# Fitting a nanobody to a bacterial HIT domain protein

How does a binder cover greasy side chains when charged groups lie right beside them? That is the problem posed by this site on a bacterial HIT domain-containing protein, where isoleucines, a phenylalanine and a proline sit among lysines and acidic residues. Burying the hydrocarbon is favorable, but a charge stripped of water needs a new partner.

Nothing here is measured: the structures and the outcomes both come from computation.

Target: MKEDCIFCKIAAGEIPSKTIYEDEEFRVILDISPAVKGHALIIPKDHYANLFELPEALAVKVMILARKLAAHMKEVLQCDGFNLVQNNGKAAGQTVFHFHMHLIPRFENDGNQDRLCWNQLEVSPEEMEEICSKLKLKEE

Starting nanobody: EVQLVESGGGLVQAGGSLRLSCAASGSTSNIALMGWYRQAPGKQRVVVASILSDGEAAYSNSVKGRFTISRDNAKNTVYLQMNSLKPEDTAVYYCWLYTRDYKEYWGQGTQVTVSS

Numbering runs sequentially along each chain, not by an antibody scheme. The target offers I6, F7, K9 and I10 in a helix, a loop stretch from E14 to K18, and another from D31 to S33. All mutations are in the binder. Each mutant is built on and compared with the reference, the best design so far.

## 1. Y98->R

Honestly, the Y98->R mutant looks like a large step backward in the prediction. In the starting design, Y98 of CDR3 lies against target I6 and I32. With arginine there is no reliable pose to inspect, but forcing a charge between isoleucines is a plausible cause.

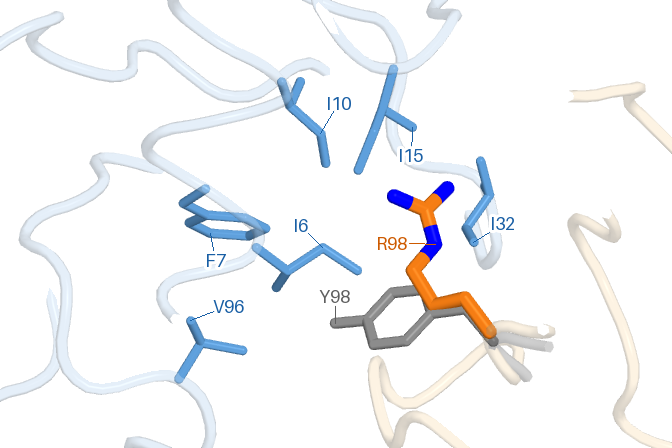
Y98->R near target I6 and I32, with the old side chain gray, the new one orange and target residues blue. Dashes in these pictures mark polar contacts in a single prediction; only those that persist from model to model count as bonds in the text.

## 2. L33->I

Predicted affinity after L33->I stands above that of the reference. This CDR1 leucine touches target I15 and P16. Isoleucine, which branches closer to the backbone, keeps only I15, while binder L52 newly reaches target K18. These small shifts do not clearly explain the gain. The mutant becomes the reference.

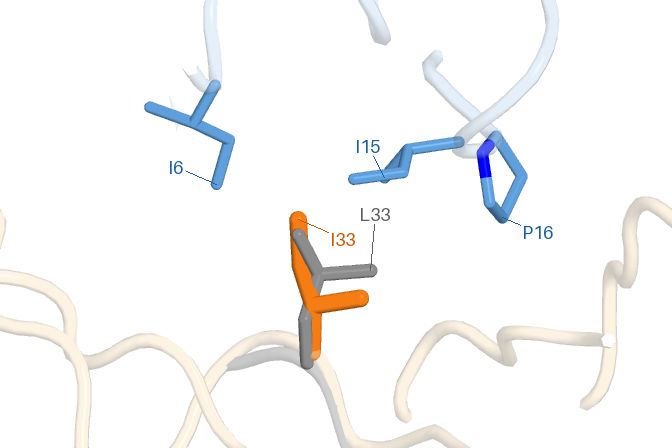
L33->I beside target I15 and P16.

## 3. L52->W + Y98->L

The L52->W + Y98->L change seems to help modelled binding. In CDR2, L52 rests on target P16, S17 and K18; tryptophan gives up P16 but reaches I32, plausibly because its broad ring can span both loops. L98 keeps the tyrosine's nonpolar partners, I6 and I32.

The pose also shifts. Binder Y37 leaves target K9 and hydrogen-bonds to the backbone of E14, binder S50 and W96 meet P16, and binder I33 loses I15. Neither mutation can take sole credit, and both carry forward.

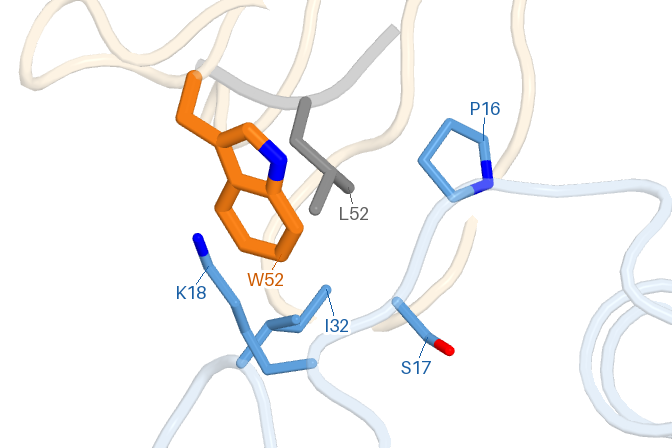
L52->W with target P16, S17, K18 and I32.

## 4. E56->L

The E56->L mutant looks like a step backward in predicted binding. E56 in CDR2 forms a salt bridge with target K18. Leucine still touches the lysine but cannot pair with its charge, which probably accounts for the loss. The reference stays.

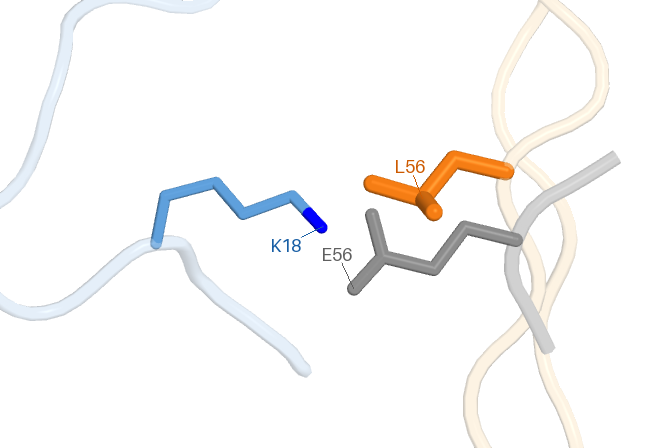
E56->L beside target K18.

## 5. S50->R + E56->Q

Computed affinity after S50->R + E56->Q falls far below that of the reference. In CDR2, small S50 sits against target P16 while E56 pairs with K18. The mutant yields no trustworthy pose. Arginine may crowd the proline, and neutral glutamine cannot form a salt bridge, but the two effects cannot be separated.

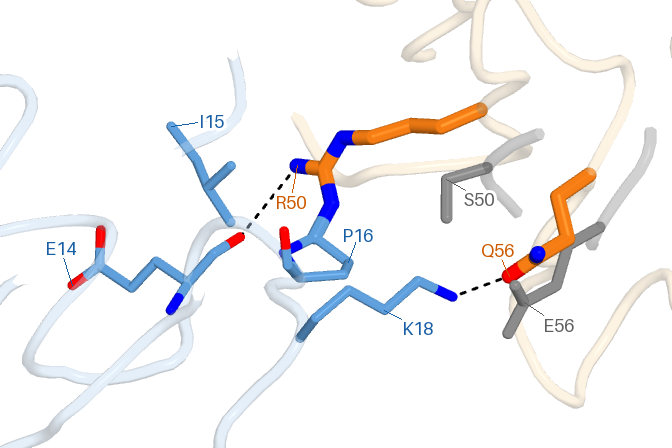
S50->R + E56->Q near target E14, I15, P16 and K18.

## 6. M34->T

The M34->T change seems to help, by the prediction. Neither side chain at this CDR1 position keeps steady contact with the target. Yet binder A32 now touches target I32, and W52 adds P16, so the effect may be indirect, through how the loops settle. This mutant becomes the reference.

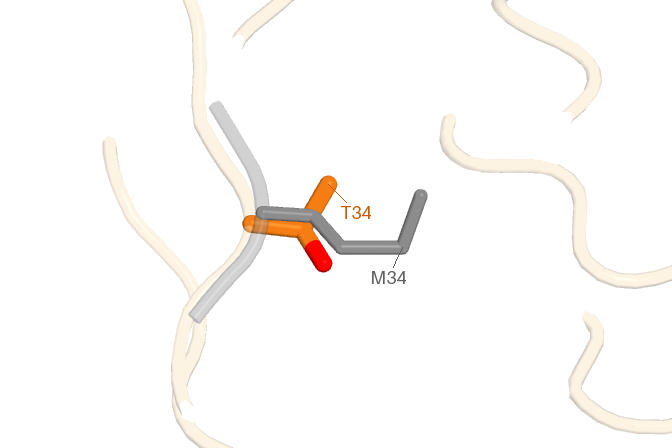
M34->T, with no target residue close enough to draw.

## 7. T99->N

Honestly, the T99->N mutant looks like a wash in the model. Threonine and asparagine at this CDR3 position both merely graze target I32, so swapping one small polar group for another presumably matters little. T99 stays.

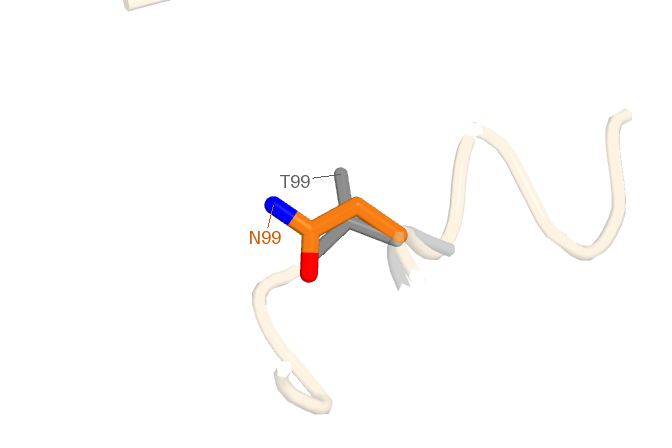
T99->N, with no target residue in drawing range.

## 8. E56->D

Predicted affinity after E56->D stands level with that of the reference. Aspartate is one carbon shorter but keeps the salt bridge to target K18. Together with the leucine result, this suggests that charge matters more here than exact length. E56 is kept.

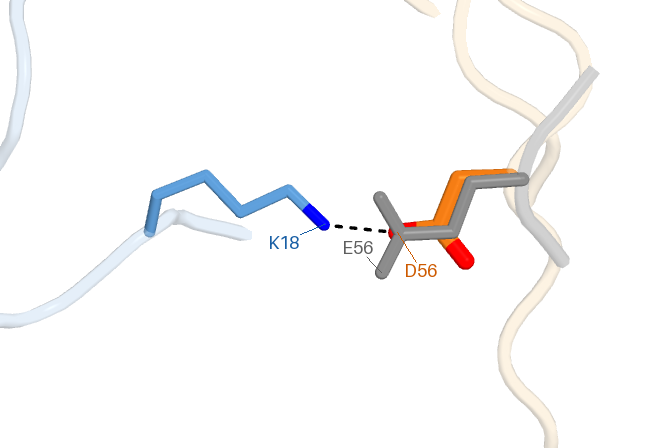
E56->D beside target K18.

## 9. S53->R

The S53->R change seems to do nothing to computed binding. Neither residue at this CDR2 position engages the target steadily, so the arginine can probably remain in water. Neighboring W52 loses target I32 without an evident cost. The reference is unchanged.

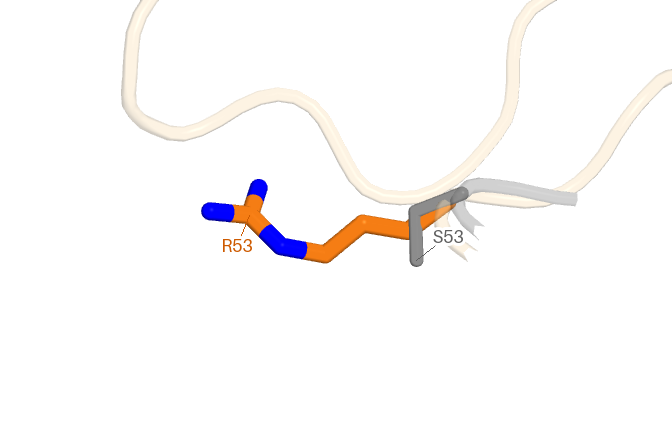
S53->R, with no target residue near enough to show.

## 10. S50->T + Y102->L

The S50->T + Y102->L mutant looks like a step backward in the model. T50 touches target P16 as serine does. Y102 in CDR3 covers target I6, F7, I10, D31 and I32, and hydrogen-bonds to D31 and the I32 backbone. Leucine retains only the packing against I6, F7 and I32, and binder A32 and L98 both lose I32. That makes Y102->L the likelier culprit, though the pairing leaves it unproven.

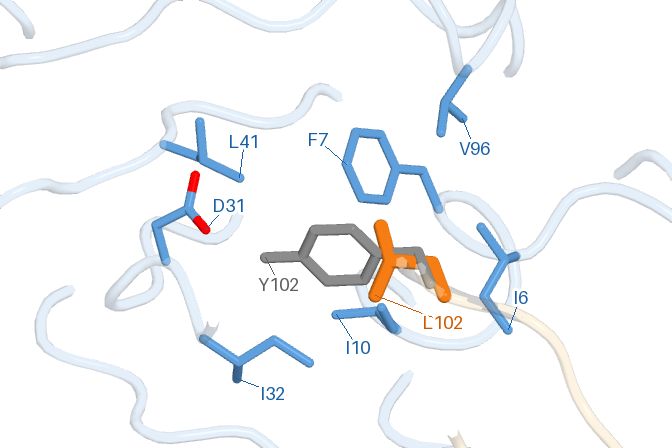
Y102->L among target I6, F7, I10, D31 and I32.

## 11. W96->G + Y102->F

Expected affinity after W96->G + Y102->F stands far below that of the reference. W96 in CDR3 covers target I15 and P16; glycine, with no side chain, leaves both. F102 loses the tyrosine's hydrogen bonds and its contacts with I6 and D31, while reaching target I29 and L41. Elsewhere, binder Y37 loses its bond to E14, and binder R45 approaches the like charge of target K9. Either mutation could contribute, and neither is kept.

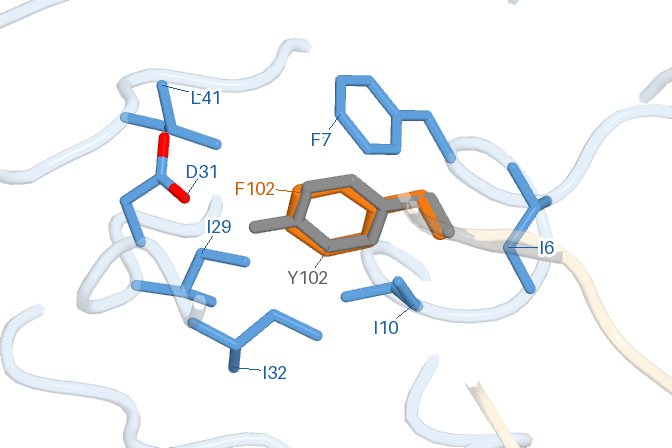
Y102->F among target F7, I10, I29, D31, I32 and L41.

## 12. W96->I

The W96->I change seems to hurt predicted binding badly. Where tryptophan covers target I15 and P16, isoleucine only brushes I15. Binder A32, Y102 and E104 also lose contacts. Hydrophobicity alone is apparently not enough: as with glycine, the ring's reach and flat surface are missing.

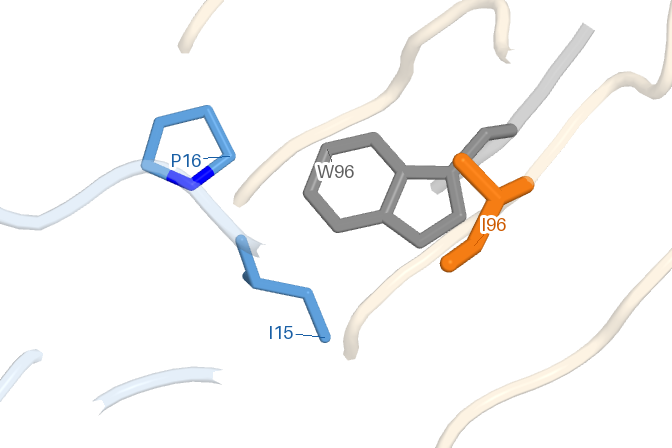
W96->I beside target I15 and P16.

## 13. A32->Q + S50->V

Honestly, the A32->Q + S50->V mutant looks like a large predicted setback. Q32 in CDR1 still touches target I32, and V50 still touches P16. Around them, however, binder W52 loses I32, W96 loses P16 and E104 loses I15. The larger side chains may push their neighbors off the target, though the blame cannot be divided. Both are dropped.

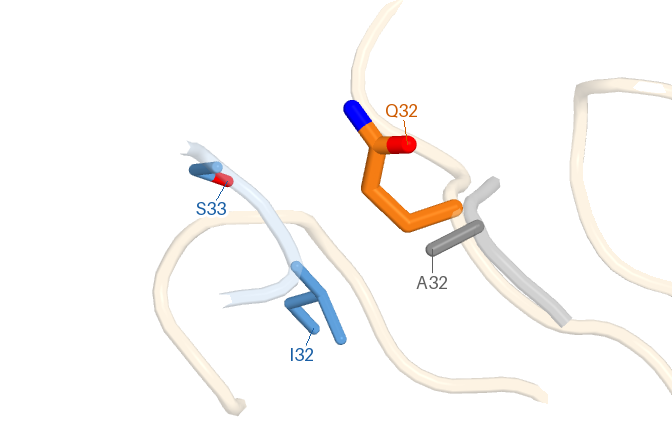
A32->Q beside target I32 and S33.

## 14. W52->L

Modelled affinity after W52->L stands far below that of the reference. Restoring leucine keeps target P16 and K18 but gives up S17 and I32. Binder Y37 loses its bond to E14, W96 loses P16 and L98 loses I32; a new salt bridge from binder D54 to K18 does not compensate. This isolates position 52 and suggests that its tryptophan supports the whole pose.

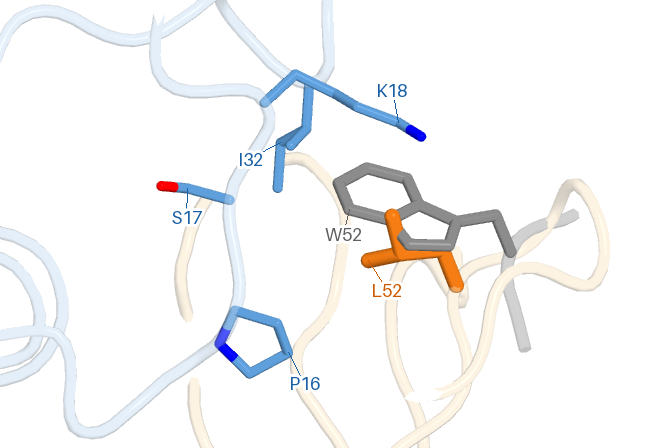
W52->L with target P16, S17, K18 and I32.

## 15. S50->Y + Y102->L

The S50->Y + Y102->L change seems to hurt greatly in the prediction. Y50 keeps serine's contact with target P16, while L102 again gives up I10, D31 and the hydrogen bonds. The result is poorer than with S50->T + Y102->L, hinting that position 50 tolerates a bulky ring less well than threonine, although the contacts do not show why.

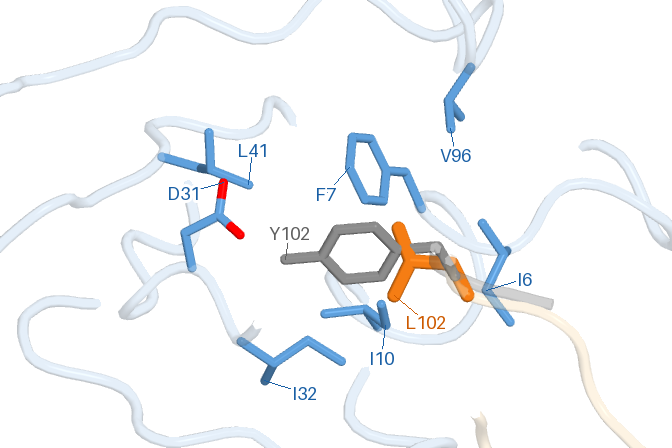
Y102->L near target I6, F7, I10, D31 and I32.

## 16. Y102->F

The Y102->F mutant looks like a step backward in computed binding. The ring still meets target I6, F7, I10 and I32, but the hydrogen bonds to D31 and the I32 backbone disappear. Since only a hydroxyl is removed, that group appears to matter, probably by satisfying polar atoms at the edge of the greasy patch.

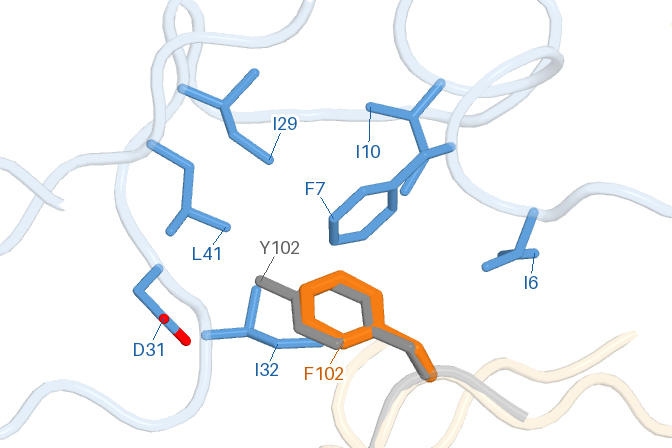
Y102->F near target I6, F7, I10, D31 and I32.

## 17. E56->Y + Y102->F

Predicted affinity after E56->Y + Y102->F stands below that of the reference. Y56 lies against target K18 in place of the salt bridge. F102 again lacks the hydrogen bonds, though it adds target L41, and binder W52 loses I32. Y102->F is unfavorable by itself, so the share due to Y56 is unclear. Neither is kept.

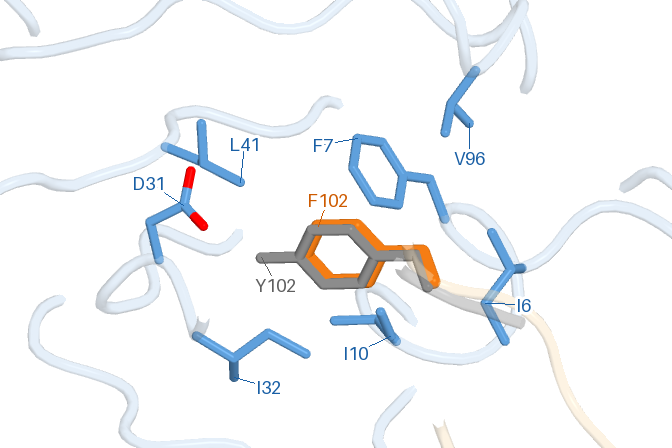
Y102->F with target I6, F7, I10, D31, I32 and L41.

## The best design

The best design is mutant 6, which carries L33->I + M34->T + L52->W + Y98->L. It is predicted to bind far better than the start, with a confidently modelled interface.

Final sequence: EVQLVESGGGLVQAGGSLRLSCAASGSTSNIAITGWYRQAPGKQRVVVASIWSDGEAAYSNSVKGRFTISRDNAKNTVYLQMNSLKPEDTAVYYCWLLTRDYKEYWGQGTQVTVSS

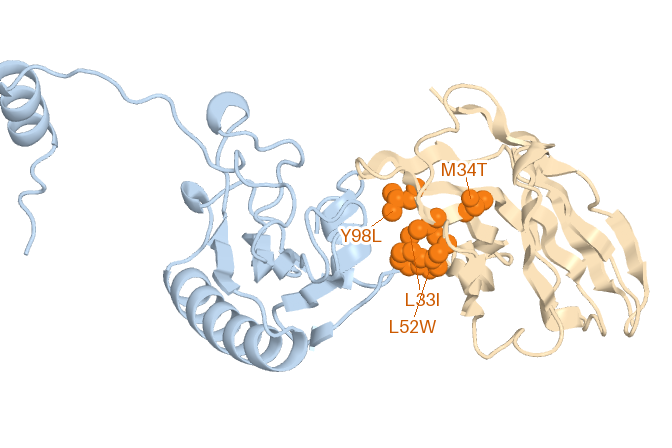
The final complex, with the target pale blue, the binder pale orange and side chains that differ from the start as orange spheres.

## What this target wants

The predictions favor large aromatic side chains over the target's loops: binder W96 on I15 and P16, and W52 spanning P16 to K18 and I32. They favor a nonpolar residue such as leucine at binder position 98, against target I6 and I32. At 102 they favor tyrosine, which both covers the hydrophobic patch and hydrogen-bonds to target D31 and the I32 backbone.

Around this core, the predictions favor glutamate or aspartate at binder 56, facing target K18. Binder Y37 and R100 add hydrogen bonds to the target backbone, and E104 pairs with target K9, though none of these is tested by mutation. I33 and T34 are favored despite lacking steady contacts, while 53 and 99 tolerate the swaps tried.

The models argue against arginine at 98, shrinking either tryptophan, removing the hydroxyl at 102 and losing the charge at 56. Keeping binder 32 and 50 small also looks prudent, although that evidence comes only from double mutants.